Scientist: The binder covers a patch of strands and loops, edged by a bit of helix, on 6-carboxytetrahydropterin synthase from Thermoprotei.

The target sequence is: MVGTIYRVCVSDVFSAAHSIRSHGGVGRYLHGHDFRVRVCASRAGLGSGNIAVDMKLLEELLKEVTGGLDHRYLNEVLGVEDLSTEYLATHILSELSARLPEVSLVEVCTTEGRYCVEVER

The starting helical minibinder is: GLEGLSLEELAERTAEVFGKNPEEYRKIYEAVFRKLYEERDEEAKRKFLEELERIAKRESSEAYRRFKRMIEKSEGNKEVVIVLMMHYFMKIM

Backbone model:
Amino acid sequence: MVGTIYRVCVSDVFSAAHSIRSHGGVGRYLHGHDFRVRVCASRAGLGSGNIAVDMKLLEELLKEVTGGLDHRYLNEVLGVEDLSTEYLATHILSELSARLPEVSLVEVCTTEGRYCVEVER
Amino acid sequence: GLEGLSLEELAERTAEVFGKNPEEYRKIYEAVFRKLYEERDEEAKRKFLEELERIAKRESSEAYRRFKRMIEKSEGNKEVVIVLMMHYFMKIM
């Protein structure tokens, strides 16, 4: 039982504008996406109530992070000229893991889930 | 093509094409990216927003609520509202 790892995941969607100034195509200009975000926290074993990670707490933390990004110009919010999906996923992982160290995986998808990036620690 | 159109002309084309031709709408949406980057006239951007507002009101109460919320959440950044609202319209077509 000590060897069992539980991964508990929640998701959210937000809309935001971004650009990747170094991009060779239209993505170098400001444009919009719906960003699907899935975050996972991992823990060895179960705790009280046979729960590994409190799903509502994880969801609340995710909504706080995405709420600060929603309907914003992400390049300005995050202070970078090349706001890639990889950079966004890394940012979300850093914000959440600072609040809940068990957070170990973030996936960000665009284009209705067709293009996805996962960042894991 | 679309590269020669002003931001005002692109707004008119948006209203004309929305709900009818998704492929043409996408081309207009992409042309708007470059035109917004080049646009120095805040009034042209304001007029574009007025056209998007008219489309949203005609489309549904939900579309109009989304337009107003985008204005609020973007803190009045016209470019952000234009691209997000056009993206939303593309989704619901």
């Amino acid at each position: 039982m000590v060897g069992t790892i539980y991964r508990v995941c929640v998701s959210d969607v937000f809309s935001a504008a971004h650009s990747i100034r170094s991009h060779g195509g239209v993505g170098r200009y400001l444009h919009g996406h719906d960003f699907r975000v899935r975050v996972c926290a991992s823990r060895a074993g179960l705790g009280s109530g046979n729960i590994a990670v409190d799903m509502k707490l994880l969801e609340e933390l995710l909504k706080e992070v995405t709420g600060g990004l929603d309907h914003r110009y992400l390049n300005e919010v995050l202070g970078v000229e090349d706001l890639s999906t990889e950079y966004l996923a890394t940012h979300i992982l850093s914000e959440l893991s600072a609040r809940l160290p068990e957070v170990s995986l973030v996936e960000v998808c665009t284009t209705e889930g067709r293009y996805c990036v996962e960042v894991e620690r | 093509g679309l590269e020669g159109l002003s931001l005002e002309e692109l707004a008119e084309r948006t209203a004309e094409v929305f709900g009818k031709n998704p492929e043409e709408y996408r081309k207009i949406y992409e042309a708007v990216f470059r035109k917004l980057y080049e646009e120095r006239d805040e009034e042209a951007k304001r007029k574009f927003l007025e056209e998007l507002e008219r489309i949203a009101k005609r489309e549904s109460s939900e579309a109009y609520r989304r337009f107003k919320r985008m204005i609020e959440k973007s803190e009045g950044n016209k470019e952000v509202v234009i691209v997000l609202m056009m993206h939303y319209f593309m989704k619901i077509m």

What lines that patch?

Colleague: Small residues such as S15 and A16, the greasy L30, the rings of Y29, H31, H71 and Y73, and charges including D34, D70 and R72. The structures, and every verdict on binding, are computed rather than measured.

Scientist: Take K73R+H87Q. Binder K73 pairs with target D70 and rests on H71, while binder H87 lies against target H33.

Colleague: The pair is predicted to be harmless, and the start remains the working design. Arginine gives up the salt bridge but keeps H71 and hydrogen-bonds to the target's R72 backbone, perhaps compensating. Glutamine only grazes the target.

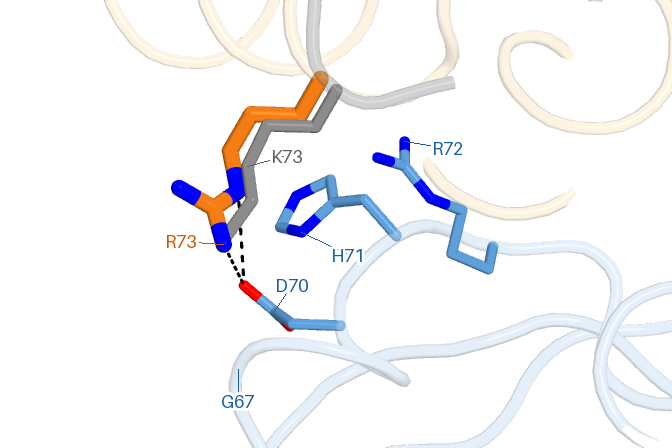
K73R near target D70, H71 and R72, with the old side chain gray, the new one orange and target residues blue. Only one of the repeated predictions is pictured each time, with dashes for its possible hydrogen bonds; the discussion ignores those that don't recur across predictions.

Scientist: What about L84R? That leucine sits against target S15, A16 and H71.

Colleague: Computed binding goes down sharply, and no reliable pose emerges. A long, charged side chain probably cannot fit this snug spot.

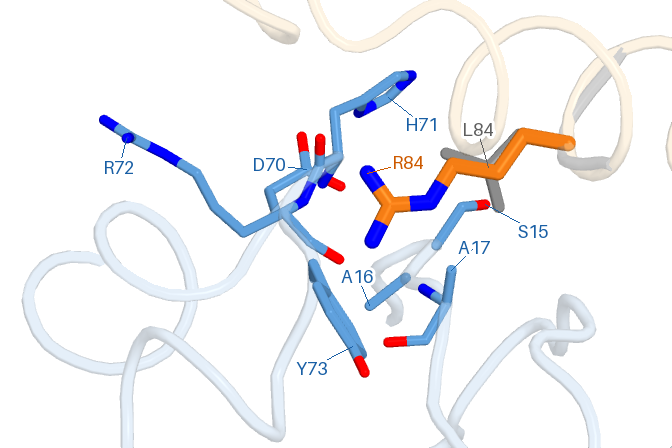
L84R, laid onto the earlier design's pose, near target S15, A16 and H71.

Scientist: And V80H, where the valine touches target A17 and Y73?

Colleague: It is predicted to be very harmful, leaving the binder's placement uncertain. Histidine is likely too bulky or polar here.

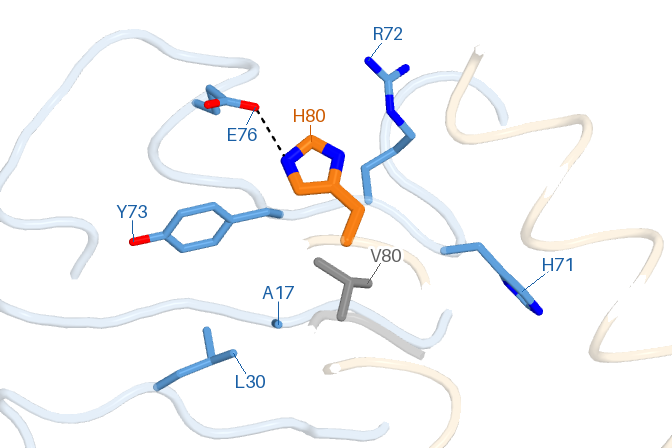
V80H near target A17, L30 and Y73.

Scientist: E75R changes a loop glutamate that forms a salt bridge with target R72.

Colleague: This mutant is predicted to bind more tightly and becomes the working design. The arginine lies against R72 despite their like charges, while binder F33 leaves target V26 and binder K73 packs less on D70. Arginines can stack, but these contacts don't really explain the gain.

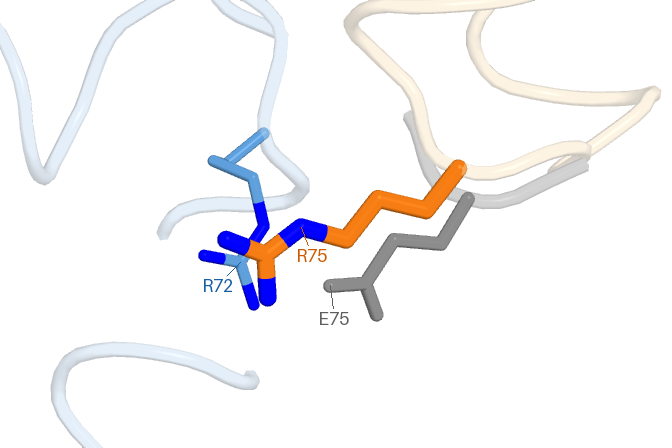
E75R beside target R72.

Scientist: How about Y37G+K73I? The tyrosine hydrogen-bonds to target R21 and touches Y29; the lysine still pairs with target D70.

Colleague: The modelled interface deteriorates badly, with no trustworthy pose. Glycine may loosen the helix, and isoleucine removes a charge facing D70, but their effects can't be separated.

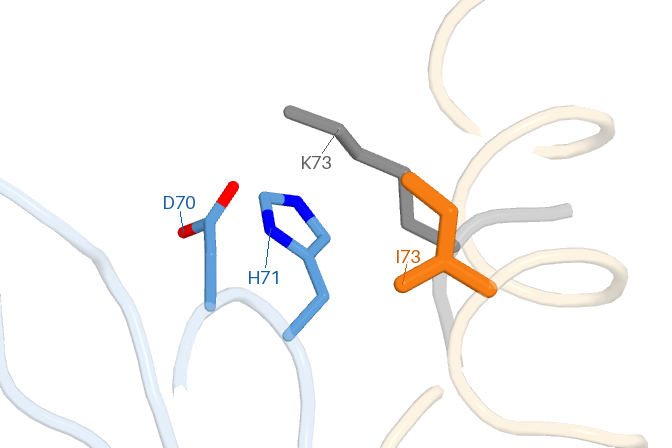
K73I near target D70 and H71.

Scientist: K73Y+R75K replaces that same lysine and the arginine lying on target R72.

Colleague: Computed binding goes down. Tyrosine keeps target H71 but loses the salt bridge, and lysine stays near R72 without packing on it. Either loss could outweigh the hydrogen bonds gained elsewhere.

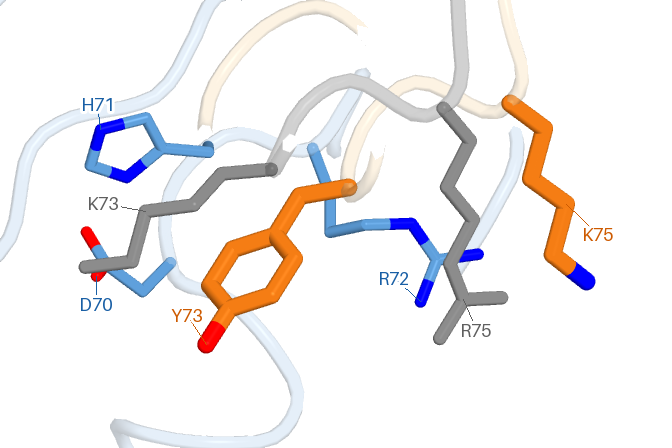
K73Y+R75K near target D70, H71 and R72.

Scientist: What of E79D, at a glutamate that just brushes target L30?

Colleague: It is predicted to be harmless, so the working design stands. Aspartate brushes L30 too and preserves the charge, which may be enough.

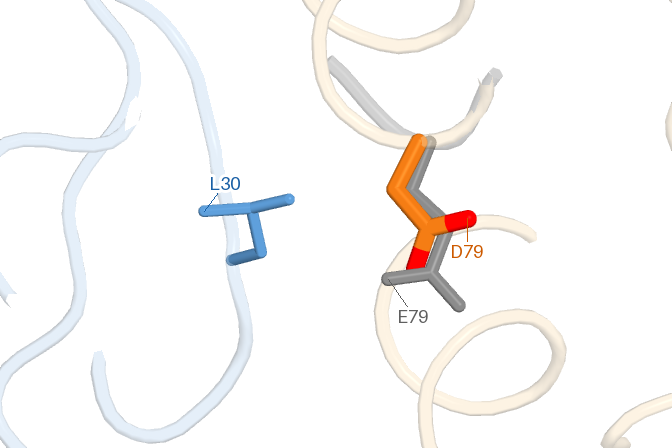
E79D beside target L30.

Scientist: In Y29H+F33S, the binder's Y29 grazes target G32, and its F33 rests on the target's Y29 and H31.

Colleague: Computed binding holds level, and neither is kept. Histidine makes no lasting contact, while serine hydrogen-bonds to the target's L30 backbone and binder K91 gains a salt bridge to E112. These may offset the lost ring.

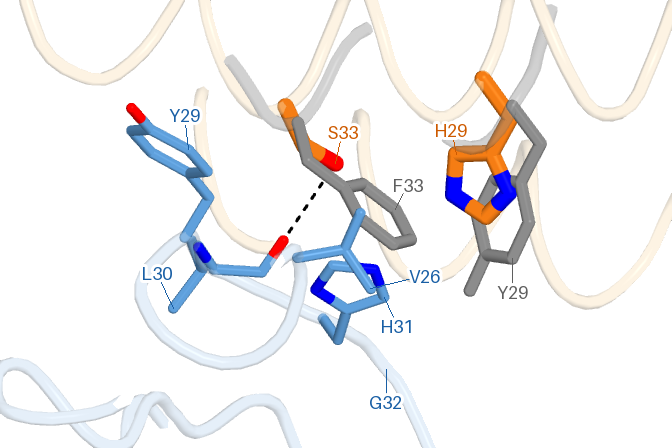
Y29H+F33S near target Y29, L30, H31 and G32.

Scientist: R34Y+K73W alters the arginine on target Y29 and the lysine paired with target D70.

Colleague: The mutant is predicted to bind more weakly. The new rings keep target Y29 and H71, respectively, but the salt bridge disappears. Losing the charge at 73 is a plausible cause, though R34Y may contribute.

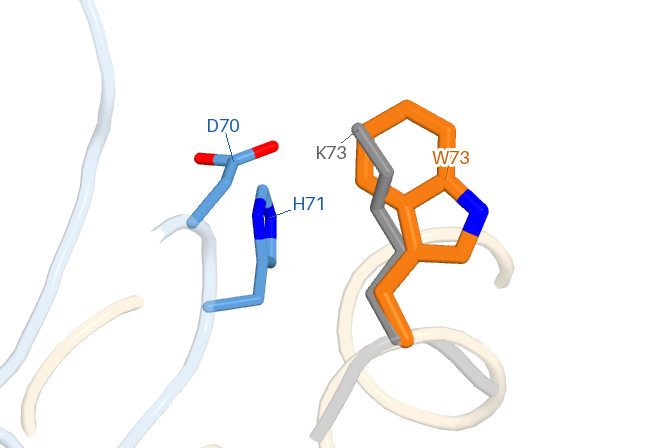
K73W near target D70 and H71.

Scientist: And F33E+E79D? The phenylalanine covers target Y29 and H31, and the glutamate skims target L30.

Colleague: Computed binding falls steeply, and no dependable pose remains. Since E79D alone is tolerated, suspicion falls on F33E, which would put a charge where a nonpolar ring sat.

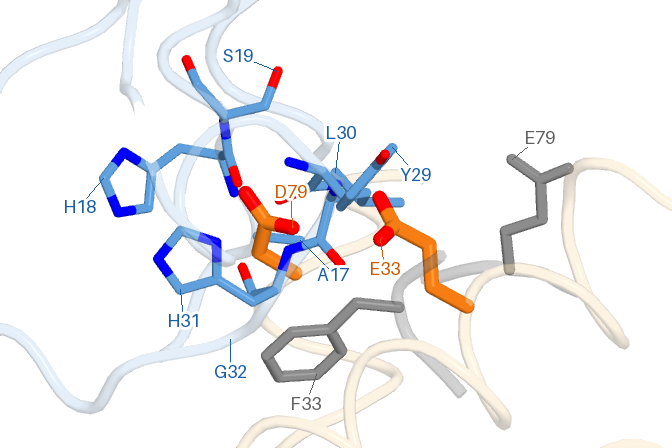
F33E+E79D, laid onto the earlier design's pose, near target Y29, L30 and H31.

Scientist: Consider E51I+H87N. Binder E51 has no stable target contact, and H87 leans on target H33.

Colleague: The modelled interface improves, and both enter the working design. Isoleucine stays off the target, and asparagine only skims it. Elsewhere, binder Y29 and S74 hydrogen-bond to the backbones of target G32 and H71, and F33 regains target V26. The binder may settle better, though neither substitution can claim the credit alone.

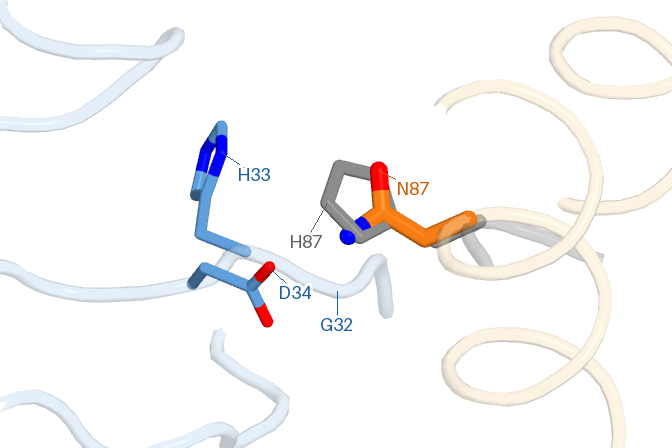
H87N near target G32, H33 and D34.

Scientist: What does E79V do? That glutamate now rests on target L30.

Colleague: It is predicted to be severely harmful. Valine hardly reaches L30, binder F33 shifts from target V26 and Y29 onto L30, and binder Y29 loses its hydrogen bond. As aspartate is tolerated, the lost charge or valine's branching may matter more than length.

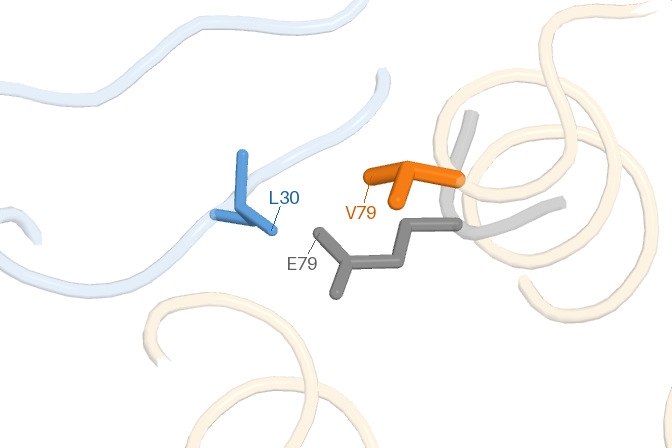
E79V beside target L30.

Scientist: In Y29W+V80L, the binder's tyrosine hydrogen-bonds to the target's G32 backbone, and the valine touches target R72 and Y73.

Colleague: Computed binding goes down. Tryptophan finds no steady partner, leucine keeps R72 but leaves Y73, and binder S74 loses its hydrogen bond. Crowding at 80 would agree with V80H, but either substitution could be responsible.

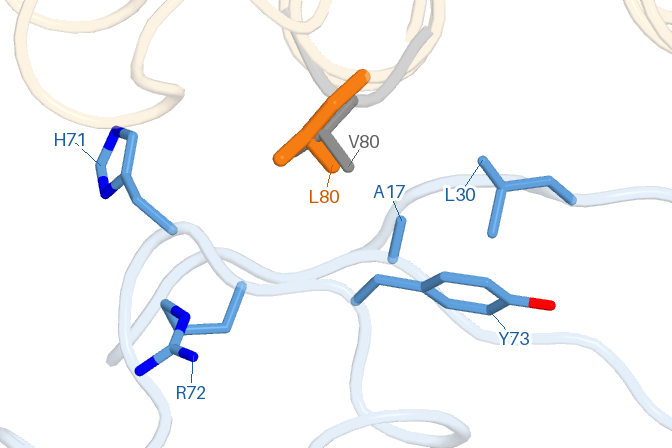
V80L near target A17, R72 and Y73.

Scientist: Then F33L+Y37A? F33 touches target V26, Y29 and H31; Y37 touches target Y29 and hydrogen-bonds to R21.

Colleague: Together they are predicted to be helpful, and they join the working design. Leucine keeps only H31 and alanine only Y29, while binder K91 gains a salt bridge to target E112. Smaller side chains that suit a helix may let the binder reseat itself, and unlike glycine, alanine keeps a helix firm.

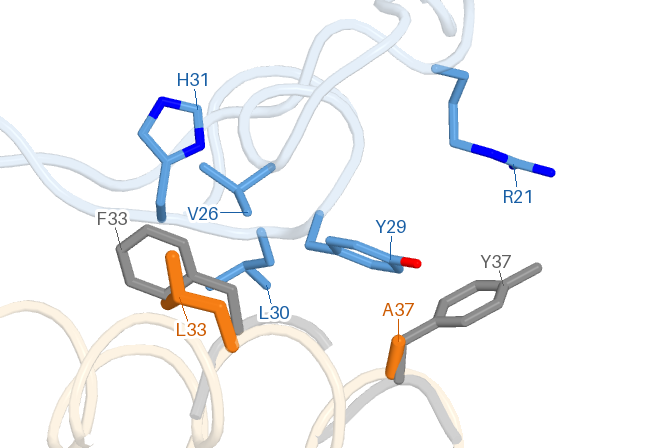
F33L+Y37A near target R21, V26, Y29 and H31.

Scientist: R54K+M70I changes an arginine with no regular target contact and a methionine lying on target H71.

Colleague: The mutant is predicted to bind far more weakly. Lysine stays clear of the target and isoleucine still meets H71, but binder K73 loses its D70 salt bridge, and L84 slips off target S15 and G32. Isoleucine's branching may disturb its neighbors, though R54K isn't ruled out.

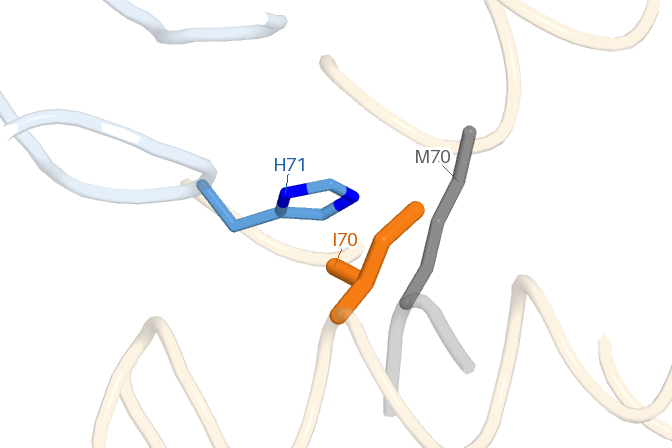
M70I beside target H71.

Scientist: And G4E+N87D? The glycine has no lasting target contact, and the asparagine skims target G32, H33 and D34.

Colleague: The modelled interface deteriorates. Glutamate stays off the target, while aspartate presses on G32 and brings a negative charge near D34. Repulsion is a likely reason, though G4E could play a part.

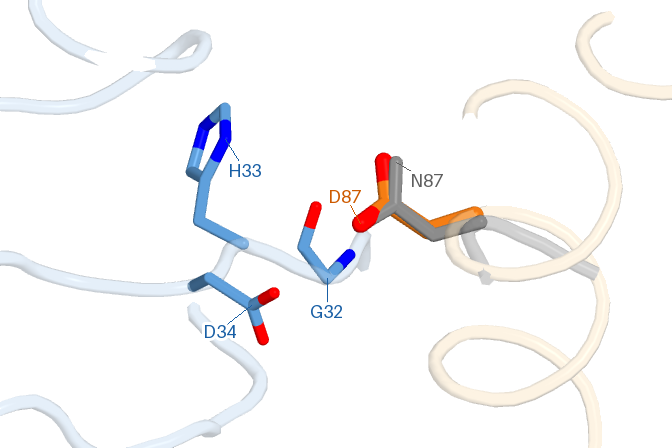
N87D near target G32, H33 and D34.

Scientist: Which design comes out best overall?

Colleague: The one carrying F33L+Y37A+E51I+E75R+H87N, which has a confidently modelled interface and is predicted to bind far more tightly than the start.

Its sequence is: GLEGLSLEELAERTAEVFGKNPEEYRKIYEAVLRKLAEERDEEAKRKFLEILERIAKRESSEAYRRFKRMIEKSRGNKEVVIVLMMNYFMKIM

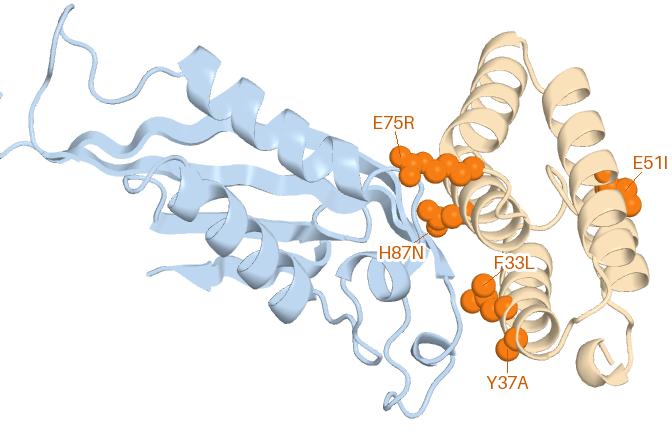
The whole final complex, with the target pale blue, the binder pale orange and side chains that differ from the start as orange spheres.

Scientist: So what does this target want from a binder?

Colleague: The predictions favor a closely fitted nonpolar core: binder V80 on target A17 and Y73, V83 on L30 and H31, and L84 on S15, A16 and H71, with methionine at 70 also against H71. Around it, they favor a positive residue at 73 facing target D70, arginine at 75 beside R72, an acidic residue at 79 and a neutral one at 87. Binder K91 pairs with target D34 and E112, and R34 rests on target Y29. Binder positions 33 and 37 need no rings, since leucine and alanine do well together.

The predictions argue against histidine at 80, arginine at 84, valine at 79 and probably glutamate at 33. With less certainty, because each comes paired with another substitution, they also disfavor glycine at 37, isoleucine at 70, uncharged residues at 73, leucine at 80 and aspartate at 87.